# Designing a minibinder against a helical face of a DUF4404 protein

A tyrosine, the only aromatic residue in the site, sits on a mostly helical surface among glutamines, charged groups and aliphatic side chains. It belongs to our target, a DUF4404 domain-containing protein from Oceanospirillaceae. All structures here are computed, and every effect on binding comes from a calculation rather than an experiment.

Target sequence: MTDLLAELEQTLAQLEIIRDSVAVPDAQLIRQISDLYDQQQRLLESEISAQTSQYQQAAQAMKEAAAKARSEAEAISDVAGLINTVASALEAVEGLLG

Starting binder, 79 residues: SLRLRNQLKKVKLFMDDEDYAELLEAVEGAVSLDIATRGARKVVSRVARKLAGNPDLSEILREDSEELFEAIEEAAAES

Folding the sequences together gives this model.
Amino acid sequence: MTDLLAELEQTLAQLEIIRDSVAVPDAQLIRQISDLYDQQQRLLESEISAQTSQYQQAAQAMKEAAAKARSEAEAISDVAGLINTVASALEAVEGLLG
Amino acid sequence: SLRLRNQLKKVKLFMDDEDYAELLEAVEGAVSLDIATRGARKVVSRVARKLAGNPDLSEILREDSEELFEAIEEAAAES
Repeated sequence: MTDLLAELEQTLAQLEIIRDSVAVPDAQLIRQISDLYDQQQRLLESEISAQTSQYQQAAQAMKEAAAKARSEAEAISDVAGLINTVASALEAVEGLLG
Repeated sequence: SLRLRNQLKKVKLFMDDEDYAELLEAVEGAVSLDIATRGARKVVSRVARKLAGNPDLSEILREDSEELFEAIEEAAAES
């Protein structure tokens, strides 16, 4: 069972590493990090069942974002792919939060 | 509070270590809402001047800092 909050925290941690590795960060990436912090707060304030398929789909999307962010933090090579993957996770969690 | 901590993390995205340390001292060390707000606005204004050549980042900072100021107000009201 995938833990959405744990995956979100991992995604943020890796994106912060990427942000710290560049002198002038990409504005879309910064917007996504800000949005992820907002979602983290909303999830902590909510009571959402982890037993639903919608939750597990959001958790899986966030797990994929965390994996992509970790890969990019090791060697930045595909910022557009990272932004797209994080966007998919943001969309999935936004749908879950309603 | 959780909201204040999250808003501090969001504005940290735009700051070096010295600016962020000053922000934390202004917010967490203040004896009143007015002192905290003035201190936080001073730091944010300095950072905004550093970003003046980048309109996309400047806009995100403006939005996030407005949320920070609201979170400071909310935290003061809770105490």

The binder's first helix runs past that tyrosine, Y37, reaching from the target's I30 to its L44. The binder's fourth helix lies against the target's A27, I30 and R31. Each round edits the current lead, initially the starting binder, and is compared with it. Position numbers in edits always refer to the binder.

## Round 1

If we introduce L to N at position 2, D to E at position 56 and E to W at position 63, the predicted verdict is weaker binding. Binder L2 rests against the target's Q41 and L44, while E63 forms a salt bridge with target R31. Neither replacement keeps a stable contact. The longer E56 reaches target A27 better, but that apparently cannot offset the losses. The starting binder stays.

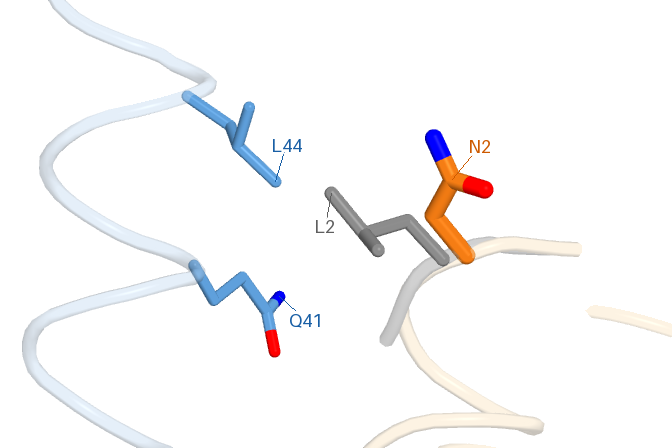
L to N at position 2 near target Q41 and L44, with the old side chain gray, the new one orange and target residues blue. Dashes in these pictures mark polar contacts in a single prediction; the text goes by what most predictions agree on, which may be fewer bonds.

## Round 2

Think of R to P at position 3, N to S at position 6 and K to Q at position 10 as a large predicted downgrade. Binder P3 still touches target Q41, and S6 keeps the hydrogen bond to the backbone of target Y37. Q10, however, trades a salt bridge with target D38 for a hydrogen bond. The lost charge could be responsible, as could proline disturbing the first helix. None of the edits is kept.

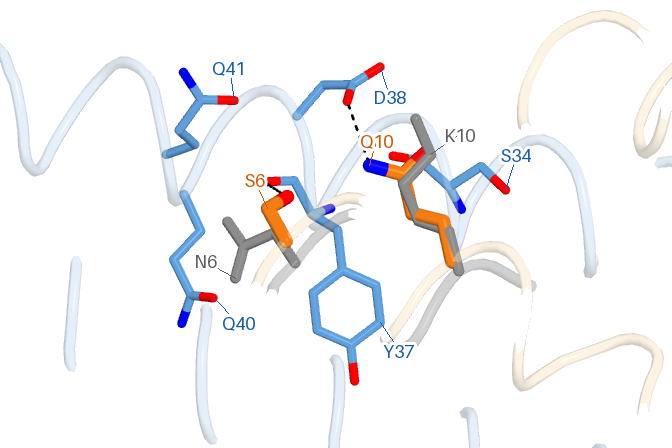
K to Q at position 10 and N to S at position 6, with target S34, Y37, D38, Q40 and Q41.

## Round 3

Our model suggests that I to Q at position 60 hinders recognition of the target. The isoleucine lies against the target's A27, I30 and R31. Glutamine hydrogen-bonds to the A27 backbone and stays beside R31, but leaves I30, and binder D64 loses its hydrogen bond to target S34. These losses seem to outweigh a few gains along the first helix, so the current lead is unchanged.

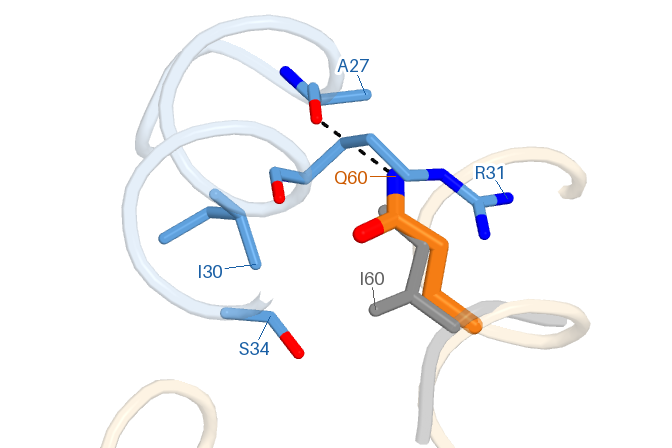
I to Q at position 60, with target A27, I30, R31 and S34.

## Round 4

With R to N at position 3, F to V at position 14 and E to P at position 66, predicted binding falls sharply. The variant cannot be placed reliably on the target, so its contacts are unknown. Binder R3 had touched target Q41, and F14 had covered target I30. The smaller valine may leave a gap, and proline may distort the fourth helix even from outside the interface. All three are dropped.

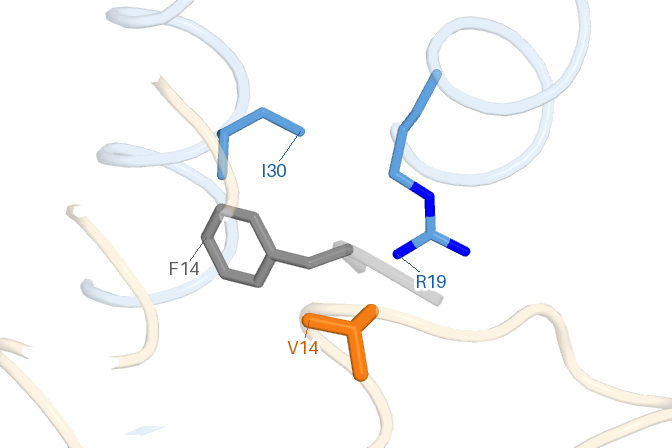
F to V at position 14, with target R19 and I30.

## Round 5

Consider L to E at position 13, F to N at position 14 and E to F at position 63 a major predicted downgrade. Again, no trustworthy binding arrangement emerges. In the current lead, L13 and F14 both cover target I30, with L13 also reaching target I33. Polar replacements plausibly suit that greasy patch poorly, and F63 cannot form a salt bridge with target R31. The current lead stays.

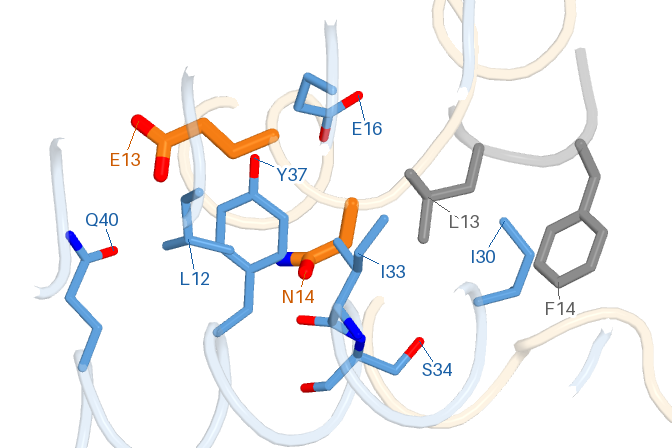
L to E at position 13 and F to N at position 14, laid onto the earlier design's pose near target I30, I33, S34 and Y37.

## Round 6

The model suggests that N to F at position 6, I to Q at position 60 and E to D at position 70 together enhance recognition. Binder N6 offered a hydrogen bond to the backbone of target Y37. Phenylalanine instead spreads across the target's Y37, Q40, Q41 and L44, where a flat ring can cover both nonpolar side chains and glutamine methylenes.

Binder D70, like E70, stays clear of the target, and Q60 touches only target R31. Binder D64 loses its bond to target S34, while E67 no longer sits near the like-charged target D38. Since Q60 alone was unfavorable, F6 is the likeliest contributor, though this round does not isolate it. All three edits enter the current lead.

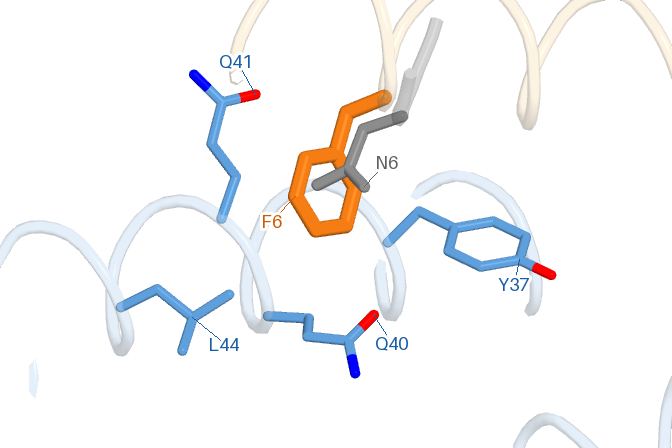
N to F at position 6, with target Y37, Q40, Q41 and L44.

## Round 7

If F to Y at position 14 is introduced, the computed verdict is improvement. Both rings lie against target I30, and the added hydroxyl has no clear partner. The gains appear elsewhere: binder R3 meets target Q41, Q60 meets target A27, and D64 forms a salt bridge with target R31. Tyrosine may seat the binder a little differently while preserving the aromatic contact. This variant becomes the current lead.

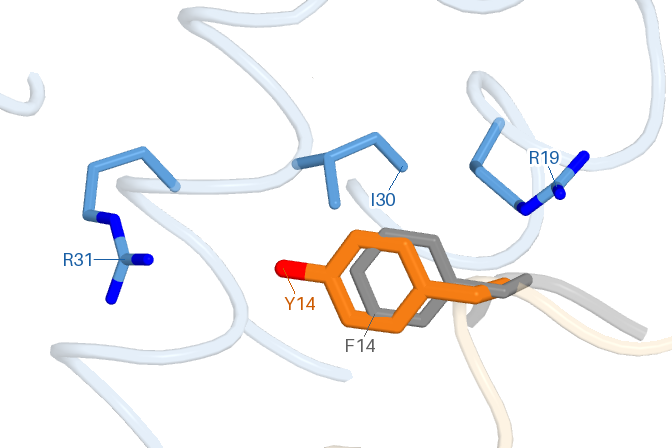
F to Y at position 14, with target R19, I30 and R31.

## Round 8

Think of D to E at position 56 as a neutral edit for predicted binding. Aspartate only grazes target A27, whereas glutamate, one methylene longer, settles against it. That small contact at the rim seems to be worth little, and D56 stays.

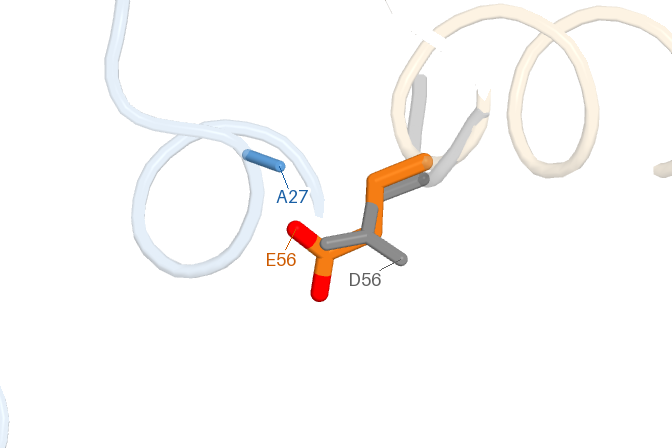
D to E at position 56, beside target A27.

## Round 9

Our model suggests that L to I at position 2, E to D at position 25 and I to E at position 35 leave recognition about the same. Binder L2 contacts the target's Q41 and E45, while I2 merely brushes E45. Positions 25 and 35, in the binder's middle helices, do not engage the target before or after. The salt bridge from binder D64 to target R31 also disappears without evident cost. No edit is kept.

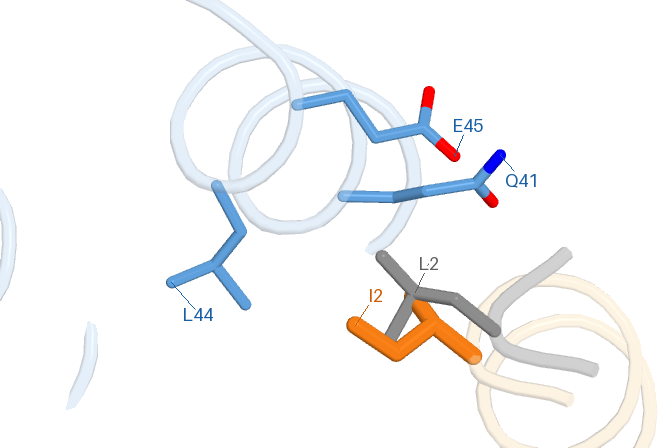
L to I at position 2, with target Q41, L44 and E45.

## Round 10

Introduce L to I at position 2, L to I at position 57 and Q to K at position 60, and the predicted verdict is severe impairment. Binder I2 shifts from target Q41 to L44. I57 keeps target A27 but loses I30, as does binder L13. K60 gains a salt bridge with target D35, yet brings its positive charge close to target R31, whose bridge to binder D64 breaks. Repulsion and poorer coverage of I30 are both plausible causes. The current lead stands.

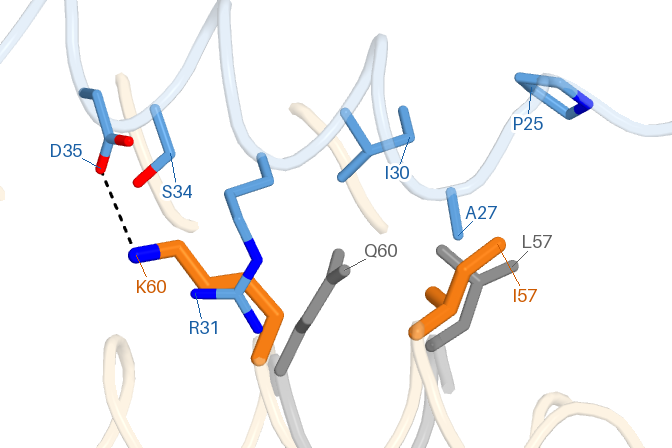
Q to K at position 60 and L to I at position 57, with target A27, I30, R31 and D35.

## Round 11

Count F to N at position 6, Y to V at position 14 and Q to I at position 60 as a steep predicted downgrade. Binder N6 only skims the target's Y37, Q40 and Q41, and V14 hardly reaches target I30. Restoring I60 recovers contact with I30 but gives up the hydrogen bond to the backbone of target A27. Removing both aromatic rings probably dominates, and the variant is discarded.

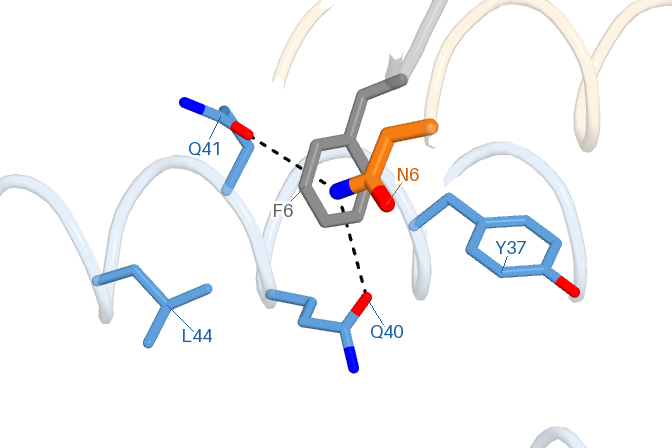
F to N at position 6, with target Y37, Q40, Q41 and L44.

## Round 12

The calculation suggests that L to I at position 2, F to W at position 6 and E to D at position 25 strongly hinder recognition. Binder W6 keeps the target's Q40, Q41 and L44 but misses Y37. I2 comes away from the target, K10 loses some contact with target S34 and D38, and D25 remains outside the interface. Because I2 and D25 were tolerated in round 9, suspicion falls on tryptophan. The current lead is retained.

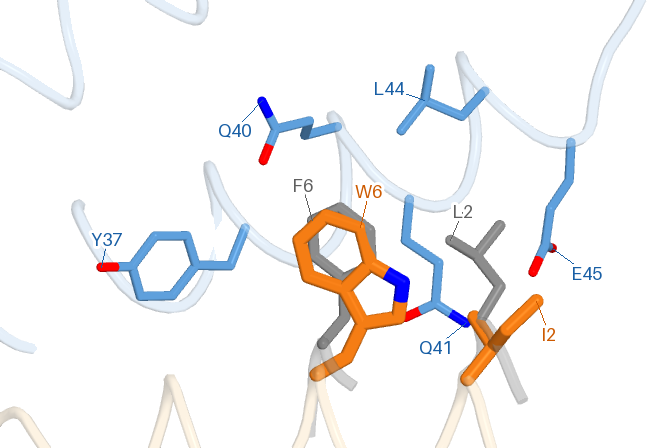
F to W at position 6 and L to I at position 2, with target Y37, Q40, Q41, L44 and E45.

## Round 13

If F to Q at position 6 is made alone, the expected result is much weaker binding. The ring's broad contact with the target's Y37, Q40, Q41 and L44 shrinks to a hydrogen bond with Q40, and binder L2 and R3 lose their contacts too. This surface appears to reward close packing more than polar pairing, so F6 stays.

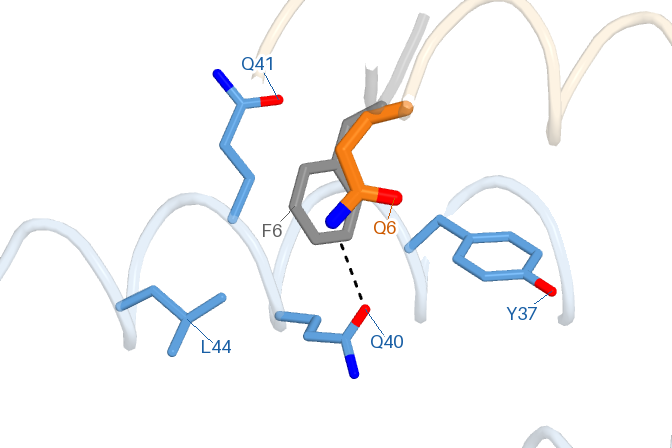
F to Q at position 6, with target Y37, Q40, Q41 and L44.

## Round 14

Think of L to I at position 2, K to I at position 10 and Q to H at position 60 as a large modelled downgrade. Binder I10 still touches the target's S34 and Y37 but cannot pair with its D38. H60 stays against target A27 and R31 without the backbone hydrogen bond, and I2 contacts only target L44. As in round 2, losing the lysine's salt bridge is a likely factor, though neither round isolates it. Nothing is carried forward.

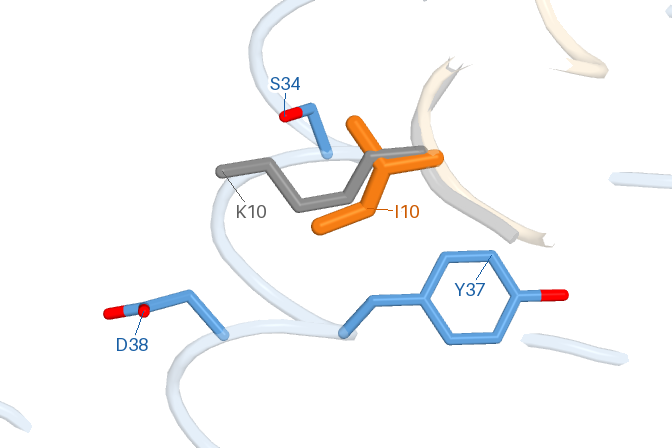
K to I at position 10, with target S34, Y37 and D38.

## Round 15

Our model suggests that I to E at position 35 has little effect on recognition. Neither side chain engages the target from this spot in the binder's third helix, which probably explains why added charge goes unnoticed. I35 is retained.

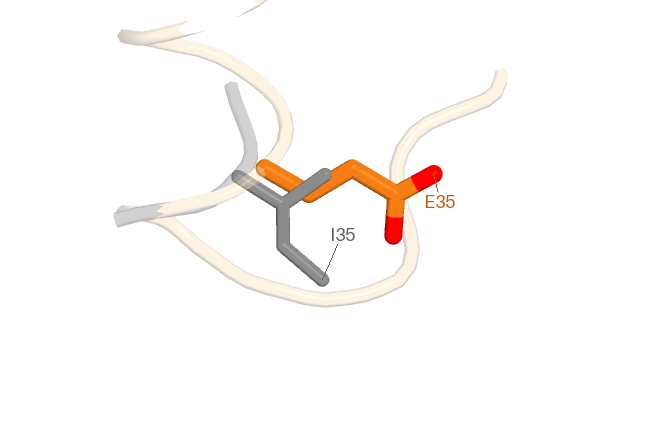
I to E at position 35, with no target residue close enough to be drawn.

## Round 16

With F to W at position 6 on its own, the predicted verdict is major impairment. Tryptophan touches the same target residues as phenylalanine: Y37, Q40, Q41 and L44. However, binder L2 loses target Q41 and E45, and R3 loses Q41. The bulkier ring may prop the start of the helix away from the target. F6 stays.

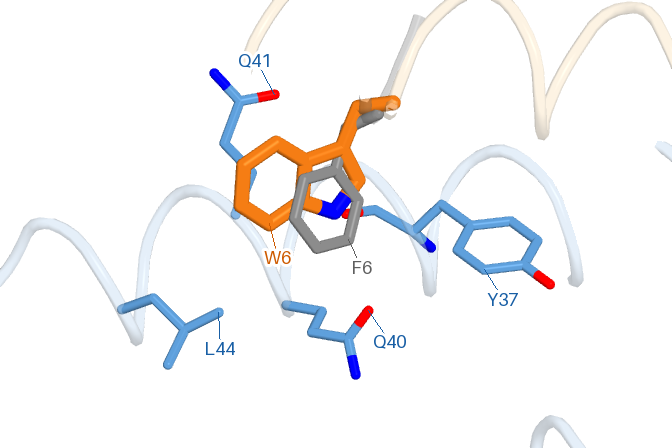
F to W at position 6, with target Y37, Q40, Q41 and L44.

## Round 17

Regard L to H at position 13 as a heavy predicted downgrade. The leucine nestles against the target's I30, I33 and S34, while its backbone hydrogen-bonds to target R19. With histidine, the model finds no dependable placement for the binder. A rigid, polar ring presumably fits this largely nonpolar spot badly, and L13 is kept.

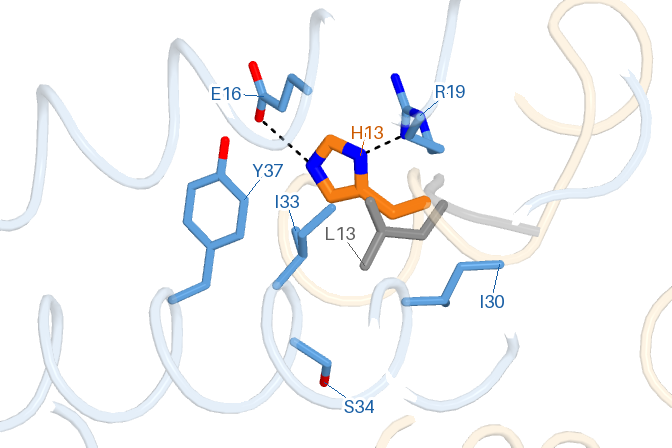
L to H at position 13, with target R19, I30, I33 and S34.

## Round 18

The model suggests that L to I at position 13 greatly hinders recognition. Isoleucine keeps the backbone bond to target R19 and the contacts with target I30, I33 and S34. The only loss is some packing between binder K10 and target D38, so the contacts do not explain a drop this large. Branching closer to the backbone may spoil the fit. The edit is not kept.

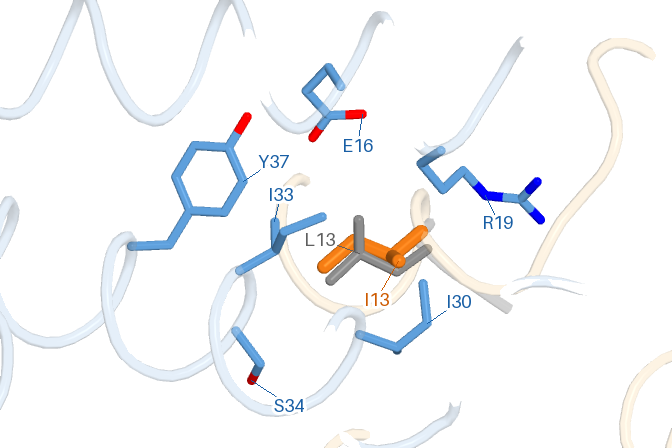
L to I at position 13, with target R19, I30, I33 and S34.

## The final design

The best design is the current lead from round 7, which has a confidently modelled interface and is predicted to bind better than the start. It carries N to F at position 6, F to Y at position 14, I to Q at position 60 and E to D at position 70.

Final sequence: SLRLRFQLKKVKLYMDDEDYAELLEAVEGAVSLDIATRGARKVVSRVARKLAGNPDLSEQLREDSEELFDAIEEAAAES

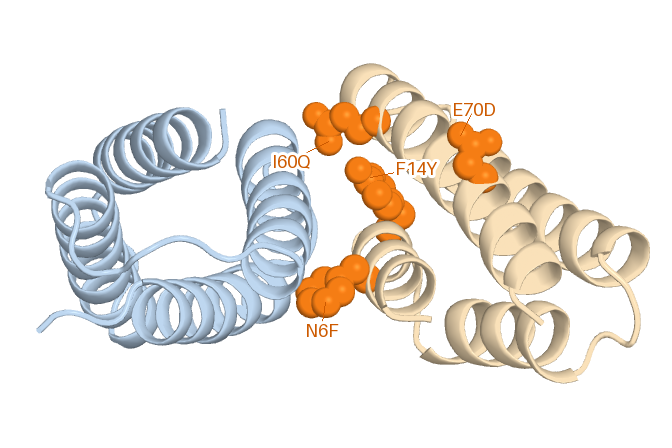
The final complex, with the target pale blue, the binder pale orange and side chains that differ from the start as orange spheres.

## What this target wants

The predictions favor a first helix with closely fitted nonpolar and aromatic side chains. Position 6 does best with phenylalanine across the target's Y37, Q40, Q41 and L44, where glutamine and tryptophan both fare much worse. Position 13 favors leucine against target I30 and I33, and even isoleucine is a poor substitute. Position 14 favors an aromatic ring over I30, with tyrosine ahead of phenylalanine.

Edits made in combination give weaker support for keeping K10 opposite target D38, L57 against target A27 and I30, and an acidic position 63 beside target R31. Binder Q60 belongs to the best design but is unfavorable alone in the starting binder, so it has no demonstrated benefit. The edits tried at positions 25, 35 and 56 appear to matter little.

The predictions argue against polar side chains on the target's I30 and I33 patch and, more tentatively, against positive charge beside its R31 or prolines in the binder's contacting helices.